A nanobody against an IclR-type helix-turn-helix protein

A histidine sits in a loop of the target, offering a ring that can both form hydrogen bonds and lie against other side chains. Beside it are a tyrosine and a helix bearing glutamate, glutamine and alanine. The target is an HTH iclR-type domain-containing protein from Burkholderiaceae, possibly one domain of it, and the binder is a nanobody of 126 residues. All structures here, and every gain or loss in binding, come from computation and have not been checked by experiment.

Target sequence: MHTAVAQTSIRNYQRMKTTGELGRVQQEIMDVIGAFPHDYSLQEIAQASGLAINTVSGRVNELRAKGQLEQGPSRPCKVTGRTIRPVRRPSPQRSLF

Starting nanobody: AVQLQASGGGFVQPGGSLRLSCAASGFNFGFARLGWFRQAPGKEREFVSAIDLFHDDEYYADSVKGRFTISRDNSKNTVYLQMNSLRAEDTATYYCARITNGFGPYYITVDGGDVWGQGTQVTVSS

A model of the two together, with the target as the first chain:
């Protein structure tokens, strides 16, 4: 369910994308991940995007260094079953610190 | 090839029901996000409902909440839109799309669709 506030946030996200602030592959990964609290392992991103795992790993490292992604709580990876720390967009409140 | 095929449209009286189907192929269904959009004559295409098949989250436009239900059948790679309590203003061509950018409560827009199915007509009229 969406409100007027949600529509405003959608427009701001689209503006950032159109200004080229992220590289093409970085933006593709951010699109796969979506809004907090949705989280993904590297293997899950690779499955969702079709990108090679080494490409995903490199771009995710870059996105984390830029503060665009953070790690979330550990959970089993839905692709491999191994315990991993998934990535997600920063929490809207906590990421401002 | 990535394909989406919408079906199930038709003519119904106000208060009636229809179920639309969106059959998907050519991509990892369980990792996808699929949405329903609609366009009435002379109006812009607008968001109706979406499902994140990986996180199993459902989203609805305010105008359809409580009347429409999105669902999935993994064995058929198909998403459904159950439309109940139909009104004349629901008359539109309905489109299914794969959503590849900005998905989430703040990111569901027409610009987010990268693959669109053919539309299916829904007409609600007495």
């Amino acid at each position: 369910m969406h409100t007027a506030v949600a529509q405003t946030s959608i427009r701001n996200y689209q503006r950032m994308k159109t200004t080229g602030e992220l590289g093409r592959v970085q933006q593709e990964i951010m699109d796969v991940i979506g809004a907090f609290p949705h989280d993904y392992s590297l293997q899950e991103i690779a499955q969702a995007s079709g990108l090679a795992i080494n490409t995903v790993s490199g771009r995710v490292n870059e996105l984390r260094a830029k503060g665009q992604l953070e790690q979330g709580p550990s959970r089993p990876c839905k692709v491999t079953g191994r315990t991993i720390r998934p990535v997600r967009r920063p929490s809207p409140q906590r990421s401002l610190f | 090839a990535v394909q989406l095929q919408a079906s199930g449209g038709g003519f119904v009286q106000p208060g009636g029901s229809l179920r639309l189907s969106c059959a998907a192929s050519g991509f990892n269904f369980g990792f996808a996000r699929l949405g329903w959009f609609r366009q009435a004559p002379g109006k812009e295409r607008e968001f109706v409902s979406a499902i994140d098949l990986f996180h199993d989250d459902e989203y609805y436009a305010d105008s359809v909440k409580g009347r429409f239900t999105i669902s999935r059948d993994n064995s058929k790679n198909t998403v459904y839109l159950q439309m109940n309590s139909l009104r004349a203003e629901d008359t539109a061509t309905y489109y299914c799309a794969r959503i590849t950018n900005g998905f989430g409560p703040y990111y569901i827009t027409v610009d987010g669709g990268d693959v669109w199915g053919q539309g299916t007509q829904v007409t609600v009229s007495s």

Residues are numbered sequentially along each chain, without an antibody numbering scheme. At the start, the nanobody's first binding loop, CDR1, meets the target through Asn28, Phe31 and Arg33. CDR2 sets Phe54, His55 and Asp57 against the target loop that holds His38 and Tyr40. In CDR3, Tyr106 and Tyr107 rest on target Ala6 and Ile10.

The first trial, Phe103Gly, removes a CDR3 ring that only grazes target Gly34 and Ala35. Predicted binding is stronger, and the variant becomes the working design. Glycine grazes the same residues, but the nanobody shifts, and its Asp52 and Asp57 now lie against target His38. The gain may be indirect, with a smaller, more flexible CDR3 letting CDR2 settle closer.

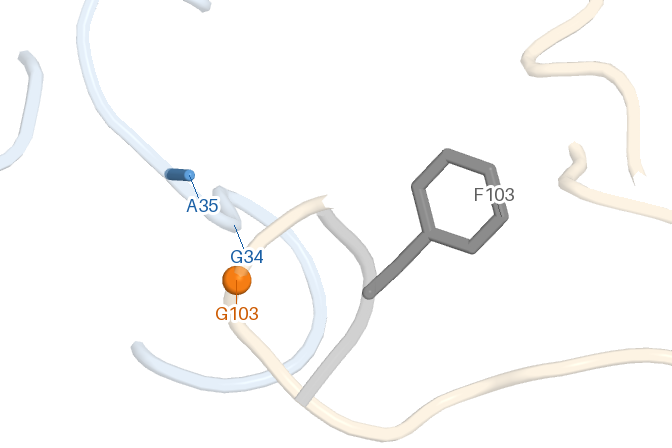
Phe103Gly beside target Gly34 and Ala35, with the old side chain in gray, the new residue in orange and the target's residues in blue. The close-ups each come from a single predicted structure, whose polar contacts are dashed; the discussion ignores those that don't recur across predictions.

The second trial pairs Phe54His with Thr100Lys. Phe54 lies against target Tyr40, Glu44 and Lys78, and its backbone hydrogen-bonds to that lysine, while Thr100 in CDR3 brushes target Asp31 and Val32. The pair comes out far behind in the prediction, with no reliable bound arrangement. A polar ring may cover this patch poorly, but the added lysine could also be responsible.

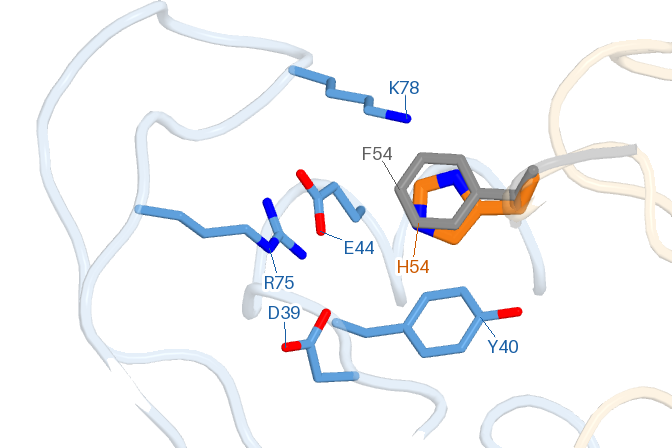
Phe54His, overlaid on the earlier pose, with target Asp39, Tyr40, Glu44, Arg75 and Lys78.

Asp57Pro replaces a CDR2 side chain that both touches and hydrogen-bonds to target His38. Predicted binding is much weaker, and the nanobody cannot be placed with confidence. Proline removes the carboxylate and restricts the backbone, and either change could disturb the fit around the histidine.

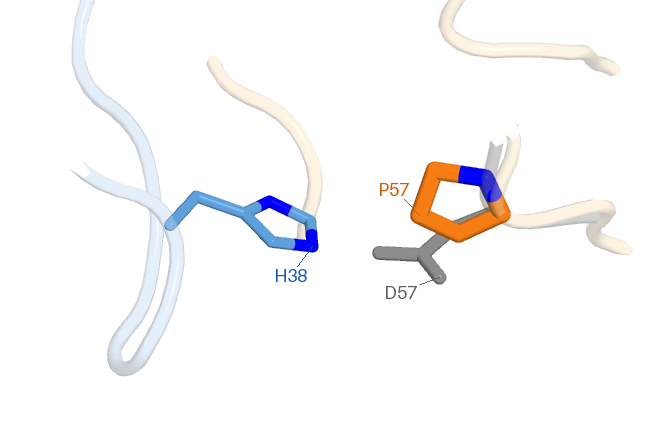
Asp57Pro beside target His38.

In CDR1, Asn28His changes an amide that hydrogen-bonds to both the backbone and the side chain of target Gln47. The variant falls behind in the prediction. In a shifted pose, histidine leans on Gln47 and keeps the side-chain bond but lacks the backbone one. The compact amide probably suits that double geometry better.

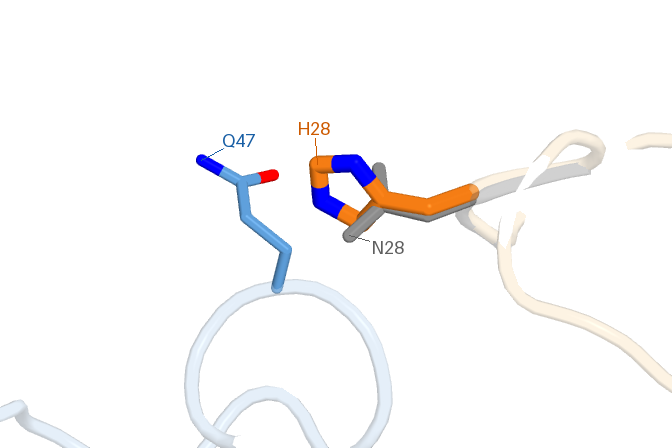
Asn28His beside target Gln47, with the old binder overlaid on the new pose.

The next trial combines Phe54Leu with Pro105Phe. Phe54 still covers target Tyr40, Glu44 and Lys78, whereas Pro105 in CDR3 has no lasting contact. Predicted binding is much stronger, and both substitutions join Gly103 in the working design. Leucine keeps the same partners and the backbone hydrogen bond, Phe105 lightly touches target Ile10, and a shift in pose brings binder Asn28 snugly against target Gln47. A branched hydrophobic side chain may fit the patch better, or losing the proline may relax CDR3, but the trial cannot separate the two effects.

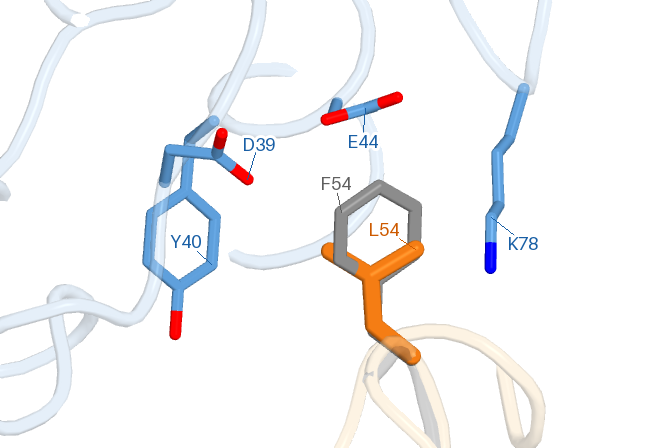
Phe54Leu among target Asp39, Tyr40, Glu44 and Lys78, with the old binder overlaid on the new pose.

Gly104Ser and Tyr106Gly come together in CDR3. Gly104 skims target Ala35, and Tyr106 by now has no consistent partner on the target. The prediction puts this variant behind the working design. The pose moves, yet serine still skims Ala35 and position 106 remains free, so the contacts do not explain the loss.

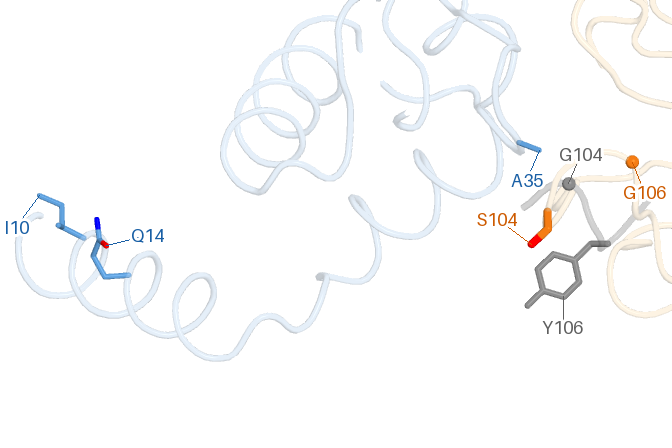
Gly104Ser and Tyr106Gly with target Ile10, Gln14 and Ala35.

Tyr59Phe takes the hydroxyl from a CDR2 residue that hydrogen-bonds to target His38 in the working design. Predicted binding is essentially unchanged, and tyrosine stays. The phenyl ring rests against His38 instead, which suggests that ring contact can stand in for this particular hydrogen bond.

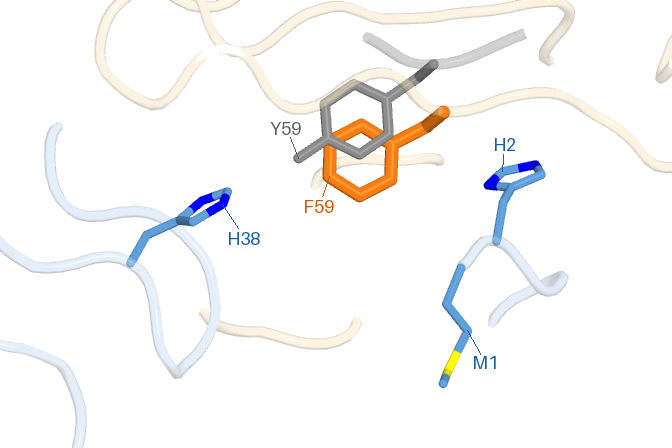
Tyr59Phe with target Met1, His2 and His38.

Phe31Arg alters the CDR1 ring that nestles among target Glu44, Gln47, Ala48 and Val79. It comes out far behind in the prediction, and no dependable complex emerges. Although a glutamate is nearby, this site probably presents mostly carbon, from alanine, valine and the stems of the polar side chains, and would be a costly place to bury a charge.

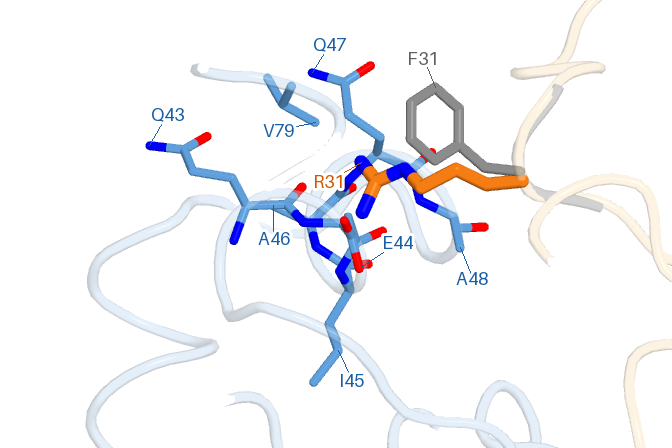
Phe31Arg, overlaid on the earlier pose, with target Gln43 through Ala48 and Val79.

Gly104Trp puts a large ring where the binder's glycine just reaches target Ala35. Predicted binding is weaker. Tryptophan does settle against target Ile10 as the pose shifts, but the added contact brings no net benefit. Both variants that replace this glycine lose ground, so its small size or backbone freedom may help shape CDR3.

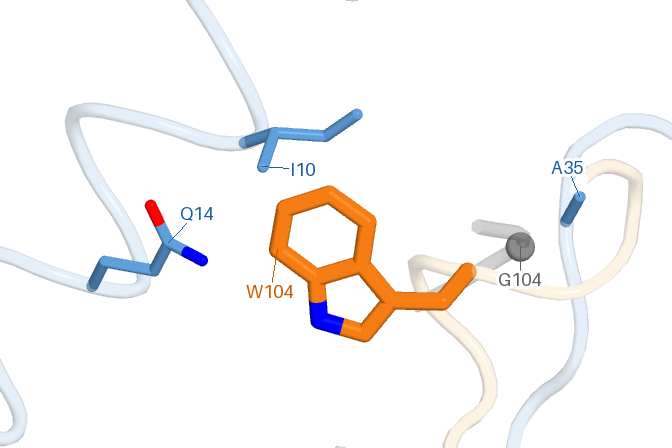
Gly104Trp with target Ile10, Gln14 and Ala35.

Phe31Thr and Leu54Lys change two binder residues that share target Glu44. The phenylalanine also meets target Gln47, Ala48 and Val79, and the leucine meets Tyr40 and Lys78. This pair trails far behind in the prediction and yields no trustworthy pose. Threonine covers less surface and lysine adds a charge, so lost hydrophobic contact is a likely cause, though the share of each is unknown.

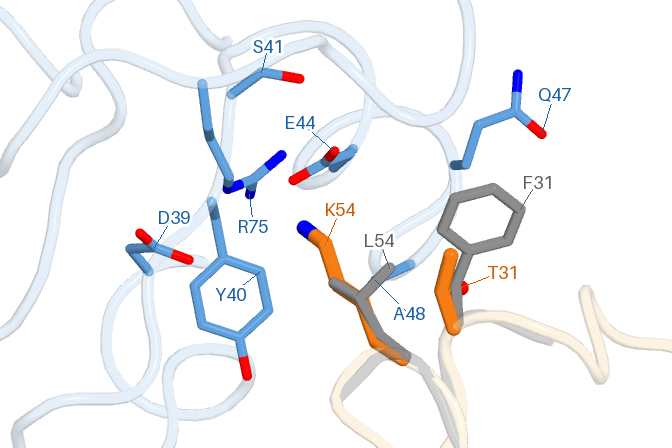
Leu54Lys and Phe31Thr, overlaid on the earlier pose, with target residues including Tyr40, Glu44, Gln47 and Ala48.

Another trial joins Arg33Gly to Tyr107Asp. Arg33 hydrogen-bonds to the backbone of target Asp31 and Val32 and now also to Tyr40, while Tyr107 makes only glancing contact with target Gly34 and His38. Predicted binding is much weaker, and the bound position is uncertain. Arginine is well suited to carbonyls exposed at the end of a helix, which makes its removal the likelier cause, but the new aspartate may contribute.

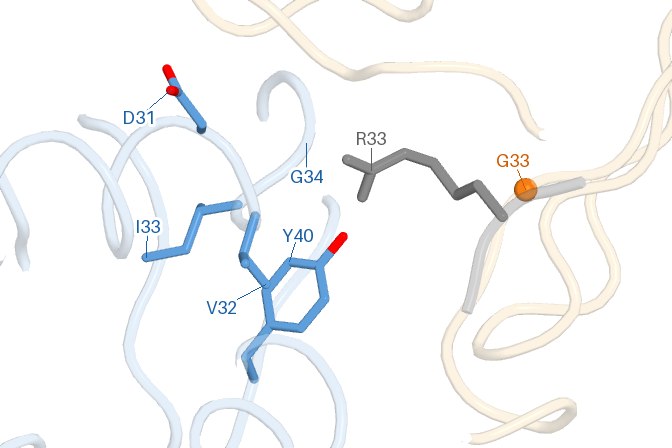
Arg33Gly with target Asp31, Val32, Ile33, Gly34 and Tyr40.

Asp52Gly removes a CDR2 side chain that lies against target His38 and hydrogen-bonds to it. The variant lands far behind in the prediction, without a convincing pose. The aspartate probably helps hold the histidine, and glycine may also loosen the binder's loop.

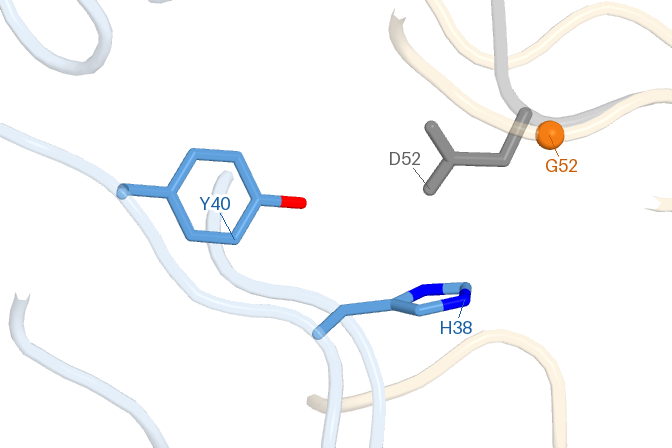
Asp52Gly, overlaid on the earlier pose, with target His38 and Tyr40.

His55Thr shortens a CDR2 residue that touches target His38 and Tyr40 and hydrogen-bonds to the backbone of Asp39 between them. Predicted binding is much weaker, and no reliable contacts can be assigned. Threonine can form hydrogen bonds, but it probably lacks the reach and flat face needed to serve all these partners.

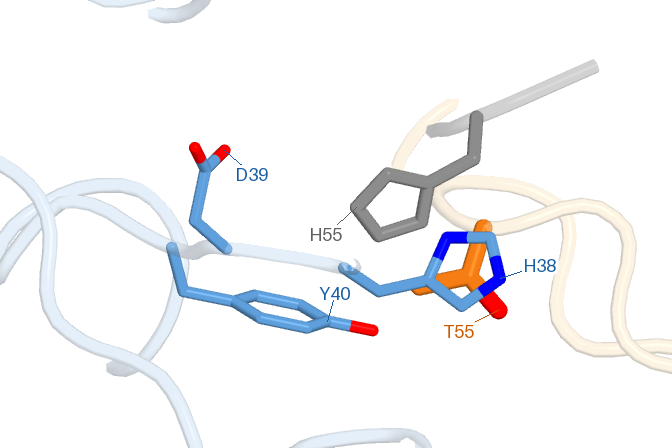
His55Thr with target His38, Asp39 and Tyr40.

Asp52His exchanges the binder carboxylate that touches and bonds to target His38 for a ring. It comes out behind in the prediction. The new histidine still touches His38 but hydrogen-bonds to target Tyr40 instead, and the pose shifts. Binder Arg33 loses its bond to Tyr40, His55 trades contact with Tyr40 for Asp39, and Asp57 no longer rests on His38. Together with the glycine result, this suggests that the position needs a side chain small enough to engage His38 without displacing its neighbors.

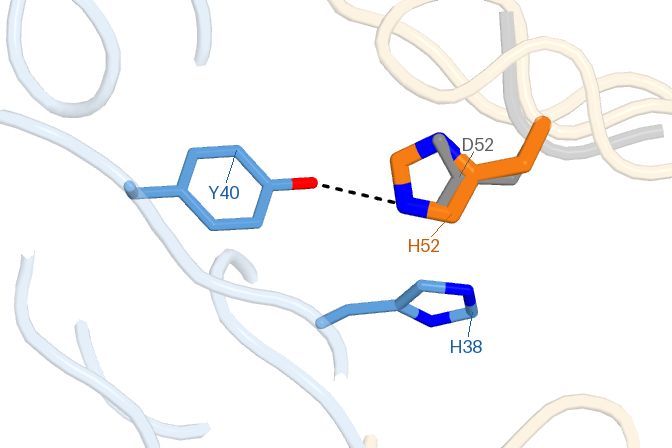
Asp52His with target His38 and Tyr40.

Phe105Trp enlarges the CDR3 ring that lightly touches target Ile10. The prediction puts the two designs about level, and phenylalanine is retained. In a shifted pose, tryptophan brushes target Ala35 instead. Neither ring is closely held by the target, which may explain the tolerance.

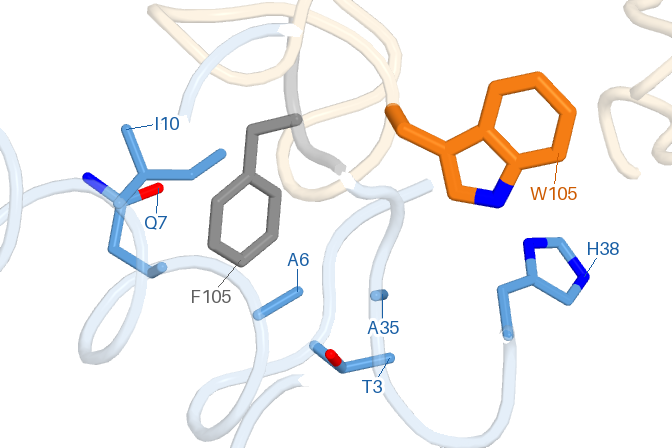
Phe105Trp with target Thr3, Ala6, Gln7, Ile10, Ala35 and His38.

Phe31Tyr is tried with Asp114Asn. Phe31 sits among target Glu44, Gln47, Ala48 and Val79, while Asp114 in CDR3 has no regular contact. Predicted binding is much weaker. The pose shifts, and tyrosine loses Glu44 while keeping the other partners. Asn114 stays out of contact, and binder Arg98 gains a hydrogen bond to the backbone of target Ala48. A poorly accommodated hydroxyl would fit the other results at position 31, although an effect of Asp114Asn on loop shape cannot be excluded.

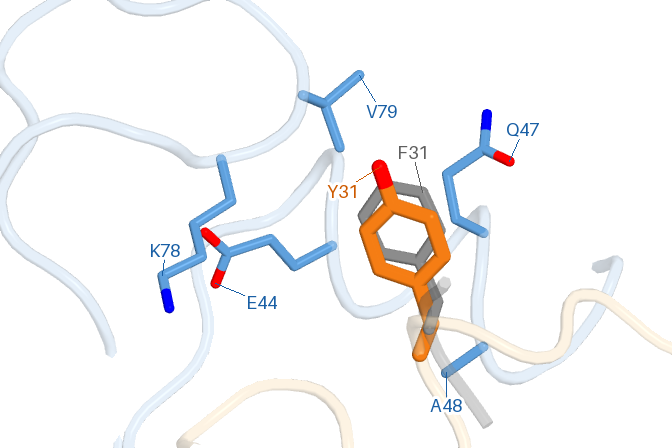
Phe31Tyr with target Glu44, Gln47, Ala48, Lys78 and Val79.

The best design of the series carries Phe54Leu, Phe103Gly and Pro105Phe. Its predicted binding is much stronger than that of the start, and its interface is modelled with moderate confidence.

Final nanobody: AVQLQASGGGFVQPGGSLRLSCAASGFNFGFARLGWFRQAPGKEREFVSAIDLLHDDEYYADSVKGRFTISRDNSKNTVYLQMNSLRAEDTATYYCARITNGGGFYYITVDGGDVWGQGTQVTVSS

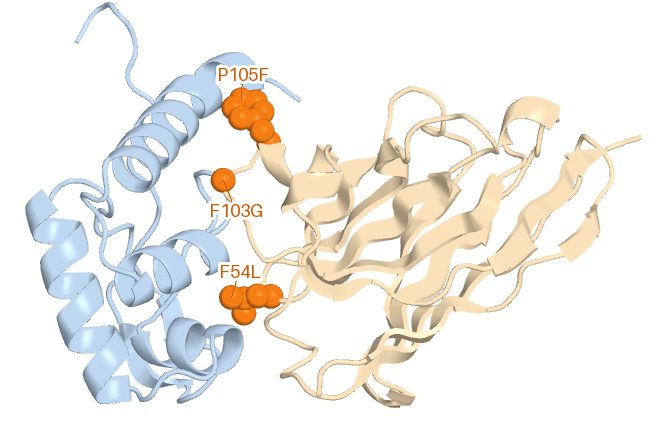
The whole final complex, with the target in pale blue, the nanobody in pale orange and the side chains that differ from the start as orange spheres.

Against this target, the predictions favor a binder whose CDR1 and CDR2 carry the interface. Target His38 is best surrounded by short carboxylates at binder positions 52 and 57 and a histidine at 55, with either tyrosine or phenylalanine at 59. The surfaces flanking target Glu44 suit hydrophobic side chains, with phenylalanine at 31 and, in the best design, leucine at 54. Asparagine at 28 and arginine at 33 supply hydrogen bonds to the target's backbone.

CDR3 touches more lightly, apart from a backbone-to-backbone hydrogen bond between binder Gly102 and target Asp31. There the predictions favor glycine at 103 and 104 and accept either phenylalanine or tryptophan at 105. They disfavor variants that bring polarity or charge to 31 or 54, strip the side chain from 33, add bulk at 104, or disturb the aspartates and histidine gathered around target His38.